Designing a minibinder against a Mif2/CENP-C cupin domain protein

The target is a Mif2/CENP-C cupin domain-containing protein from Trichonephila.

Target sequence: MGIEKGTEEDNFGIRQILKKRKAREIKSLKKNPAKAVKKTSILDTETGGTVHVLVHRPFESLEWTVPPTEVKDSPSYHVAKSFTSESMSFGFLDIFPFSSKETQIFPNKNLHFVLIKGHLEVTIQHAKFTFKVGDSWIVPMGVPYSIKNCTRAKALVSFSTFKE

Starting binder: SDEDLARARRLADRFESYENGRVRDVFSRPGSSPEDKRDAAKRLFALFADALDAAVKAGDKSIIDSALDSLESIMKENPALEFI

Every structure and outcome here is a computed prediction, and no binding has been measured.

Should we expect F48Y and L81Q to boost binding? The binder's Phe48 rests against the target's Ile105, and Leu81 makes a backbone hydrogen bond to the target's Gln104. No, expect a steep decline. The candidate cannot be placed reliably on the target, so its contacts are unknown. Both changes add polarity to greasy side chains, but either could be responsible.

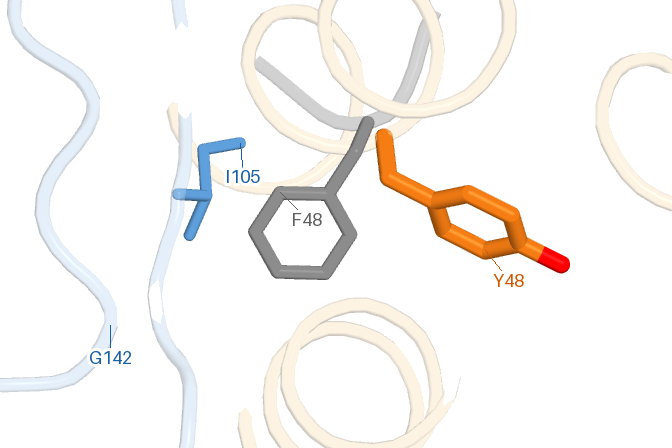
F48Y overlaid on the starting complex near Ile105 and Gly142, with the old side chain gray, the new one orange and target residues blue. Each close-up shows one of several predicted models, with close polar atoms joined by dashes; the text follows the consensus of the predictions, so the two can differ.

How does E82N rate as a change? Glu82, in the binder's tail, only grazes the target's Gln104 and Phe106. It is most likely beneficial, and this candidate becomes the parent, the design that further changes build on. Asn82 brushes the target's Phe106 and Lys109. Such faint contacts explain little, though a neutral amide may sit more easily beside an aromatic ring.

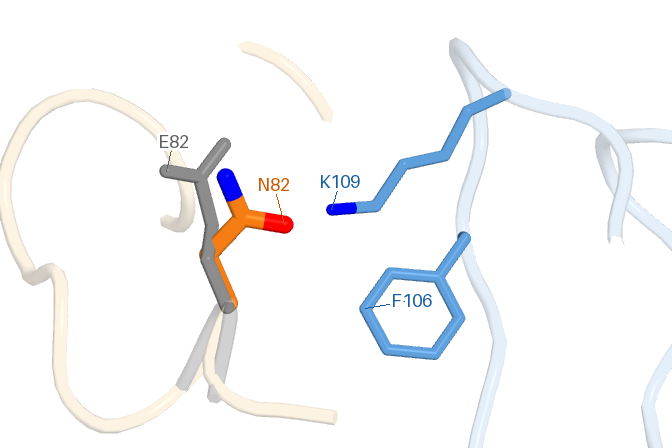
E82N with the target's Phe106 and Lys109.

Does binding rise after A41K and K42N? In the binder's second helix, Ala41 has no lasting contact and Lys42 just reaches the target's Glu102. Yes, it is predicted to rise, and both changes are kept. Lys41 hydrogen-bonds to the target's Gln104, and Asn42 to Glu102. These bonds, and one from the binder's Asp53 to the target's Gln125, may outweigh contacts lost elsewhere, though neither change can take sole credit.

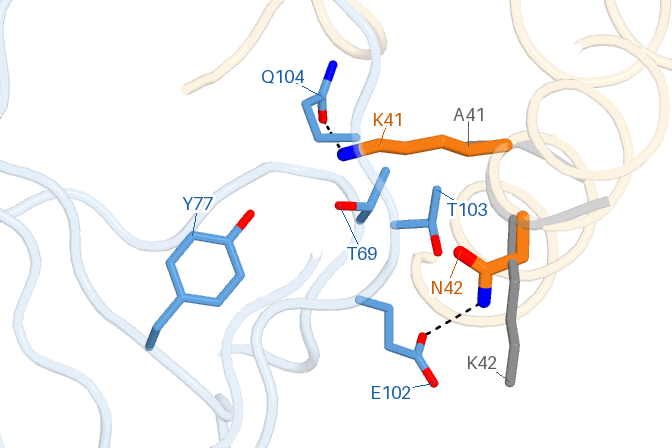
A41K and K42N with the target's Glu102, Thr103 and Gln104.

Do L11A, K37L and I84P strengthen, weaken or preserve binding? The binder's Leu11 is off the interface, and Lys37 skims the target's Pro68 and Thr69. Terminal Ile84 lies against the target's Val79, Phe106 and Phe159, with a backbone bond to Tyr77. They strengthen it, by this estimate, and all three join the parent.

Ala11 stays clear of the target, while Leu37 settles onto Pro68 and Thr69. Pro84 keeps Phe106 and Phe159, and its backbone now bonds to the target's Lys101 and Tyr145. Better nonpolar packing and a stiffer tail are both plausible reasons.

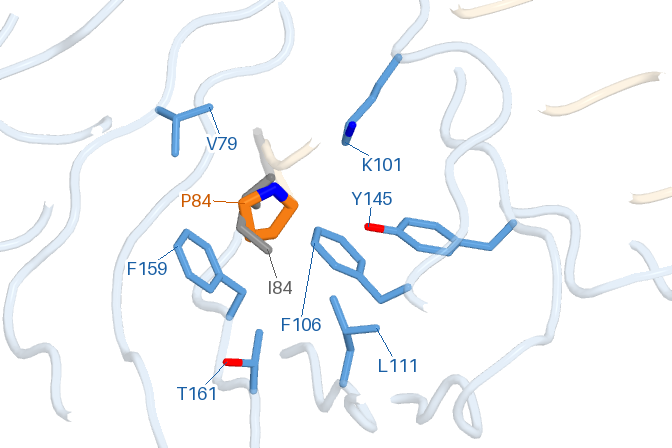
I84P with the target's Lys101, Phe106, Tyr145 and Phe159.

Does binding get better or worse with A49D? The binder's Ala49, in the second helix, hardly reaches the target's Pro144. Most likely neither, so the parent stands. Asp49 sits more firmly on Pro144, but the binder's Asp53 loses its hydrogen bond to the target's His126, perhaps cancelling any gain.

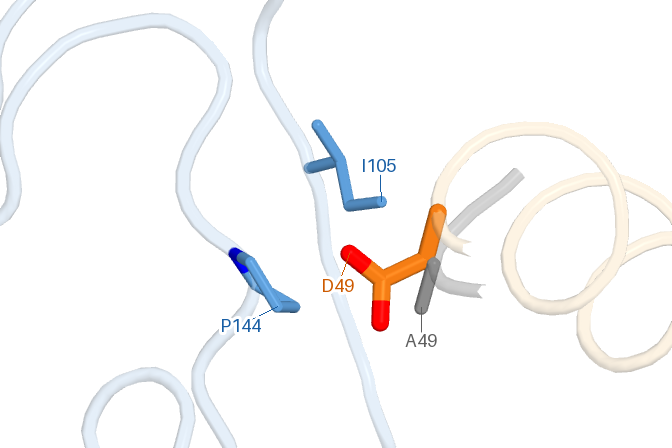
A49D with the target's Ile105 and Pro144.

Should D60S and F83Y boost binding? Asp60 is in a binder loop away from the target. Phe83 nestles among the target's Thr65, Pro67, Pro68 and Val79, with a backbone bond to Lys101. No, expect no real change, and neither is kept. Ser60 makes no contact, and Tyr83 retains everything but Thr65, suggesting that the ring does much the same job.

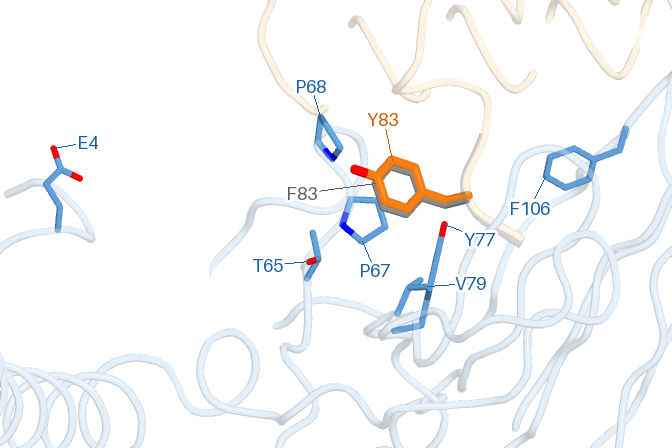
F83Y with the target's Thr65, Pro67, Pro68 and Val79.

How do L68V, L71E and A80M rate? In the binder's third helix, Leu68 and Leu71 cover the target's Pro107, with Leu71 also meeting Ile105. Ala80 touches the target's Pro68. They are most likely very harmful. The binder shifts position, Val68 loses contact, and Glu71 turns to hydrogen-bond with the target's Asn108, while Met80 stays on Pro68. Uncovering the nonpolar patch probably costs more than the new bond repays.

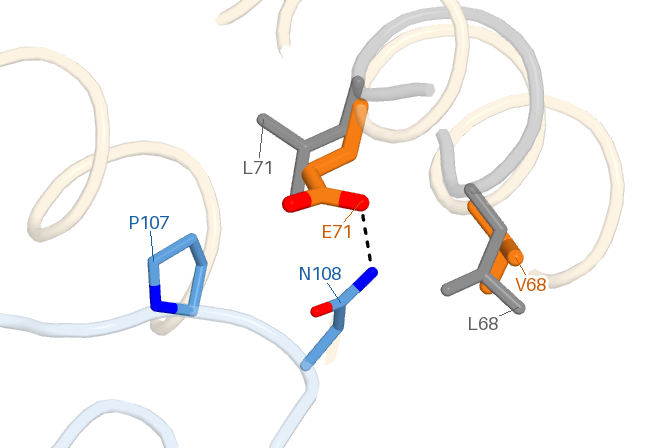
L68V and L71E by the target's Pro107 and Asn108, with the parent overlaid on the new arrangement.

Does binding rise after L37E, D53S and L71I? The binder's Leu37 leans on the target's Pro68 and Thr69, Asp53 bonds to His126, and Leu71 spans Ile105 and Pro107. No, it is predicted to fall sharply. Glu37 and Ser53 lose their partners, and Ile71 keeps only Pro107. Separate parts of the interface suffer together, so the blame cannot be divided.

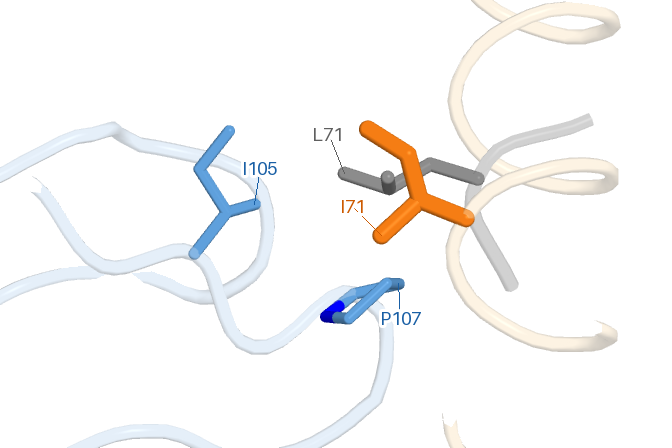
L71I by the target's Ile105 and Pro107, with the parent overlaid on the new arrangement.

Does F83Y alone strengthen, weaken or preserve binding? The binder's Phe83 occupies the site formed by the target's Thr65, Pro67, Pro68 and Val79. It preserves binding, by this estimate, and the parent stays. Tyr83 again holds the prolines, Val79 and the backbone bond to Lys101. Its hydroxyl appears tolerated but unrewarded.

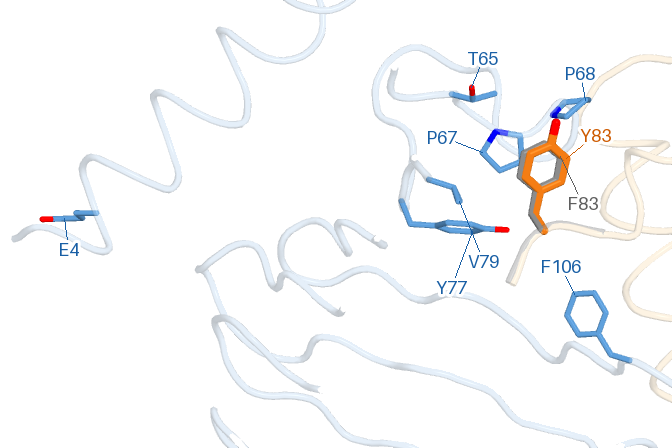
F83Y with the target's Pro67, Pro68, Tyr77 and Val79.

Is binding better or worse with K41E, S62R and N82D? The binder's Lys41 bonds to the target's Gln104 but sits near Lys101, another positive charge. Ser62 is off the interface, and Asn82 now rests on the target's Phe106. Much worse, most likely. Glu41 only grazes Thr69 and Gln104, Arg62 touches nothing on the target, and Asp82 trades Phe106 for a salt bridge to Lys109. The charge pairing looks better, but the lost hydrogen bond and packing may matter more.

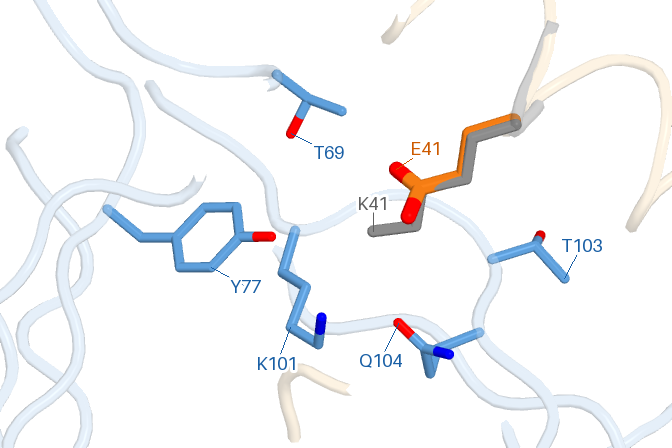
K41E with the target's Thr69, Lys101 and Gln104.

Should we expect a boost from A80D? Ala80, in the binder's tail, lies against the target's Pro68. No, expect a decline. Asp80 still meets Pro68, but the binder's Phe83 loses the target's Thr65, and Pro84 loses its bond to Tyr145. A charge against the proline ring may unsettle the tail.

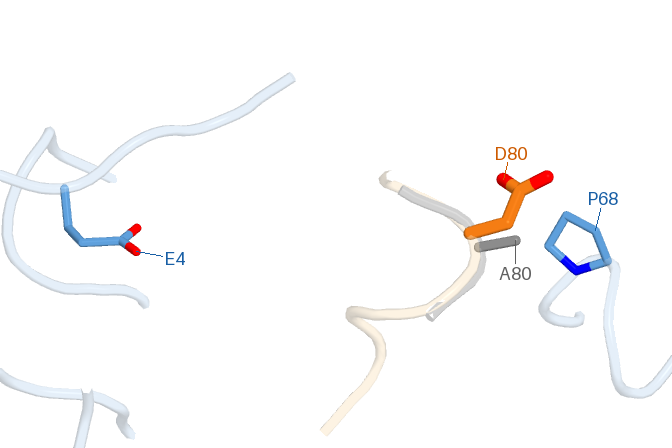
A80D with the target's Glu4 and Pro68.

How does R38K rate? The binder's Arg38 touches the target's Thr69 and forms a salt bridge with Glu102. It is most likely neutral, and is not adopted. Lys38 keeps Thr69 and pairs with the target's Glu70 instead, apparently an even trade.

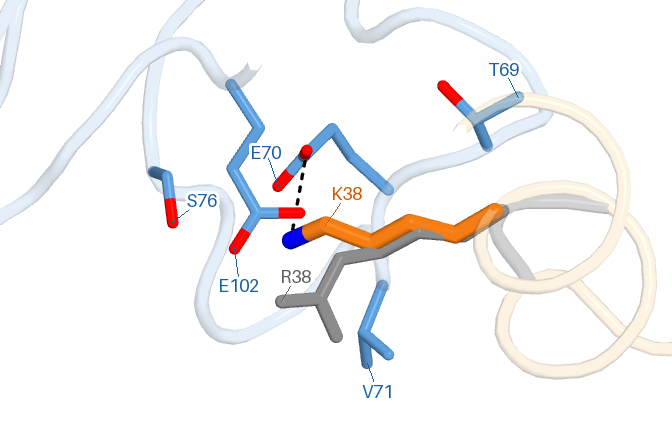
R38K with the target's Thr69, Glu70 and Glu102.

Does binding rise after L68M and F83Q? The binder's Leu68 sits on the target's Pro107, and Phe83 lies among Thr65, Pro67, Pro68 and Val79. No, the prediction is that it falls. Met68 keeps Pro107 and adds the target's Met141 and Gly142, but Gln83 retains only Pro67 and the backbone bond to Lys101. Losing the ring is the likelier cause, although the changes are not separated.

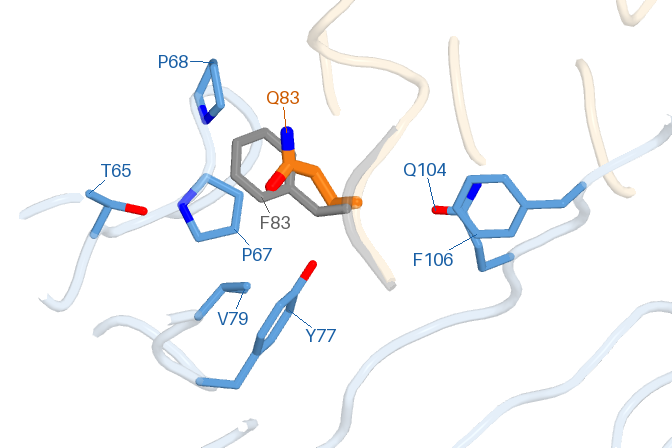
F83Q with the target's Thr65, Pro67, Pro68 and Val79.

Do E35D, N42L and F83R strengthen, weaken or preserve binding? The binder's Glu35 has no stable contact in this parent, Asn42 bonds to the target's Glu102, and Phe83 fills the site beside Pro67 and Pro68. They weaken it greatly, by this estimate. No dependable bound arrangement emerges. Leucine cannot make the side-chain hydrogen bond, and arginine brings charge to a largely nonpolar site, so both are suspects.

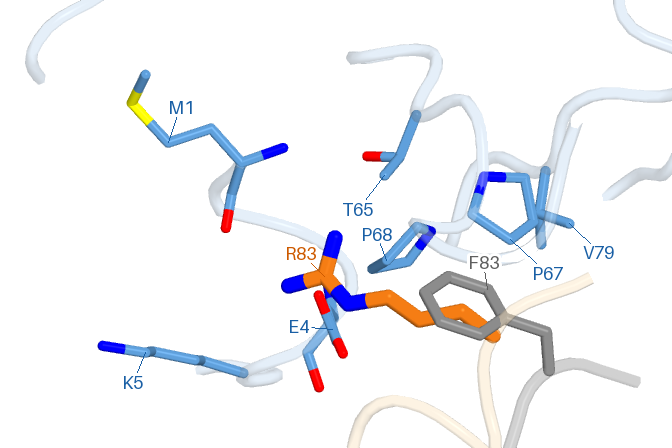
F83R overlaid on the parent complex near the target's Pro67, Pro68 and Val79.

Is binding better or worse with N42F, D53N and F83Y? The binder's Asn42 and Asp53 bond to the target's Glu102 and His126 respectively, while Phe83 sits against Pro67, Pro68 and their neighbors. Far worse, most likely. Phe42 finds no partner, Asn53 merely brushes Gln125 and His126, and Tyr83 sits as it did before. Since F83Y alone looks neutral, the other changes probably account for the drop.

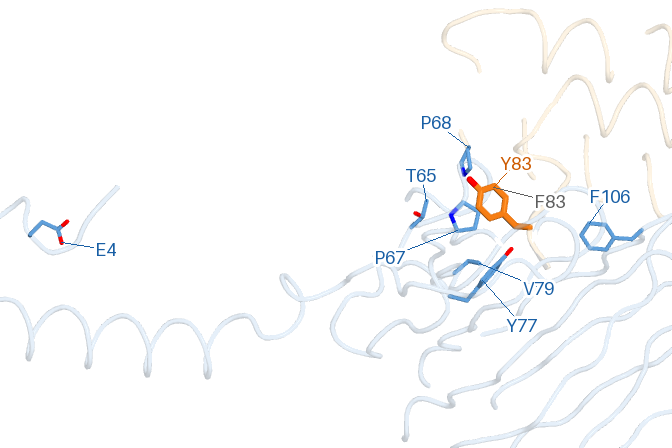
F83Y with the target's Thr65, Pro67, Pro68 and Val79.

Should L37I, D53E and N82H boost binding? The binder's Leu37 covers the target's Pro68 and Thr69, Asp53 bonds to His126, and Asn82 rests on Phe106. No, expect a decline. Glu53 keeps its bond, but Ile37 loses Thr69 and His82 only skims Phe106. Looser packing at those positions may be the reason.

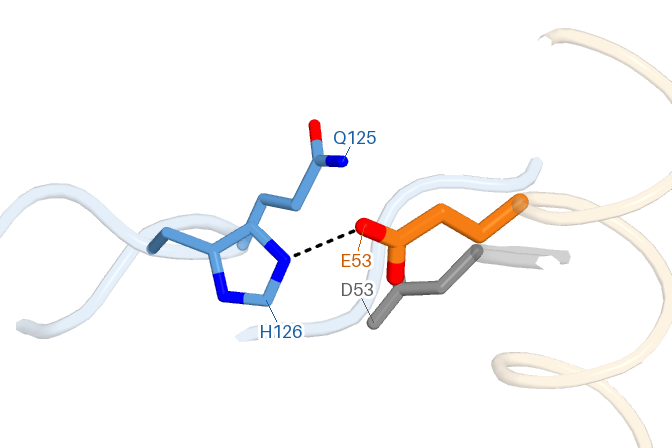
D53E with the target's Gln125 and His126.

How do R38Q and E72D rate? The binder's Arg38 meets the target's Thr69 and Glu102, while Glu72 lies along Pro107 and hydrogen-bonds to Asn108. They are most likely neutral, leaving the parent in place. Asp72 keeps the same contacts. Gln38 bonds to Thr69 and touches Glu102, perhaps offsetting both the lost salt bridge and the loss of the bond from the binder's Asn42.

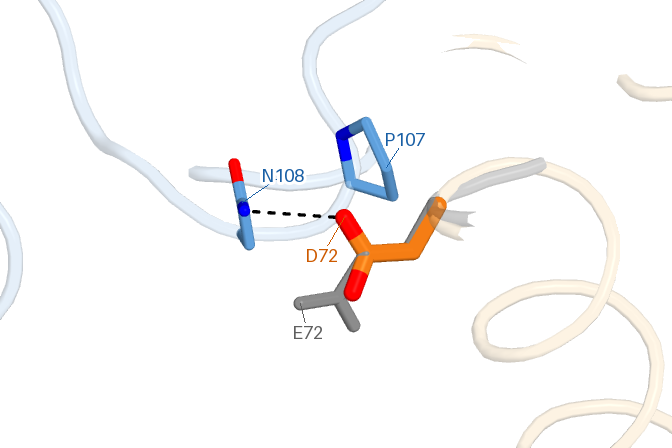
E72D with the target's Pro107 and Asn108.

Does binding rise after A49N? The binder's Ala49 is only just within reach of the target's Pro144. No, it is predicted to stay flat, and the change is dropped. Asn49 is equally marginal. The bond from the binder's Asp53 to His126 disappears again without evident cost, so it may be dispensable.

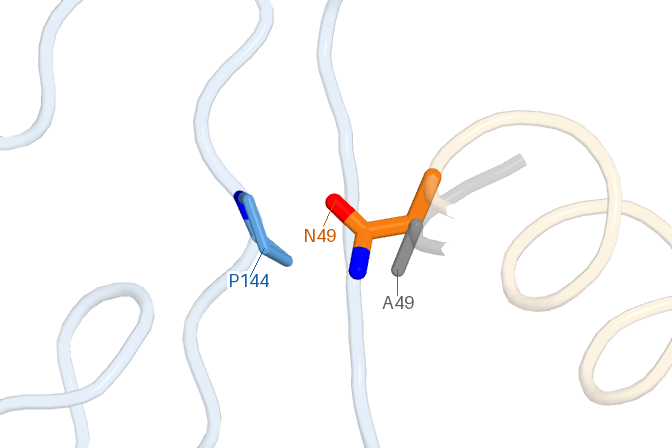
A49N with the target's Pro144.

The best design overall carries L11A, K37L, A41K, K42N, E82N and I84P. It is predicted to bind far better than the start, with a confidently modelled interface.

Final binder: SDEDLARARRAADRFESYENGRVRDVFSRPGSSPEDLRDAKNRLFALFADALDAAVKAGDKSIIDSALDSLESIMKENPALNFP

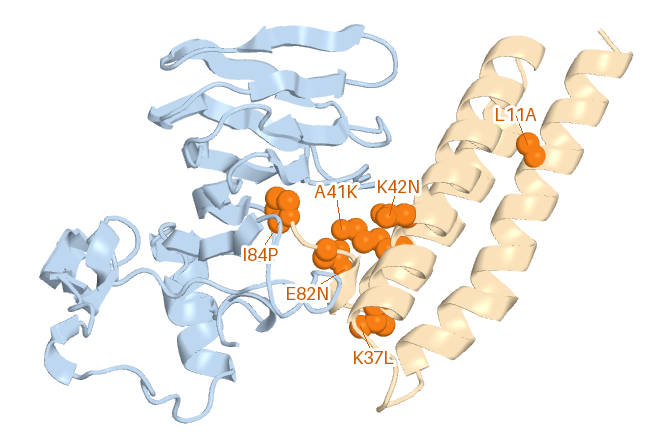
The final complex, with the target pale blue, the binder pale orange and side chains that differ from the start as orange spheres.

The predictions favor nonpolar cover for the target's Ile105, Phe106 and Pro107, supplied by the binder's Phe45, Phe48, Leu68, Leu71 and Met75. Phe45 and Met75 are never varied, so their case rests on contacts alone. Against the target's Pro68, the preferred residues are leucine at binder position 37, alanine at 80 and an aromatic ring, Phe or Tyr, at 83. Asn82 and Pro84 complete the tail against the target's Phe106, with Pro84 also reaching Phe159.

Around this packing, the predictions favor hydrogen bonds from the binder's Lys41 and Asn42 to the target's Gln104 and Glu102. An acid at 72 reaches the target's Asn108, and one at 53 reaches His126, though that bond seems less essential. Binder positions 38 and 49 accept several polar side chains. The clearest thing to avoid is a charge at 80. Candidates with several changes also argue, less directly, against polar or charged replacements at 37, 48, 71 and 83, greasy residues at 42, and giving up packing to gain a salt bridge.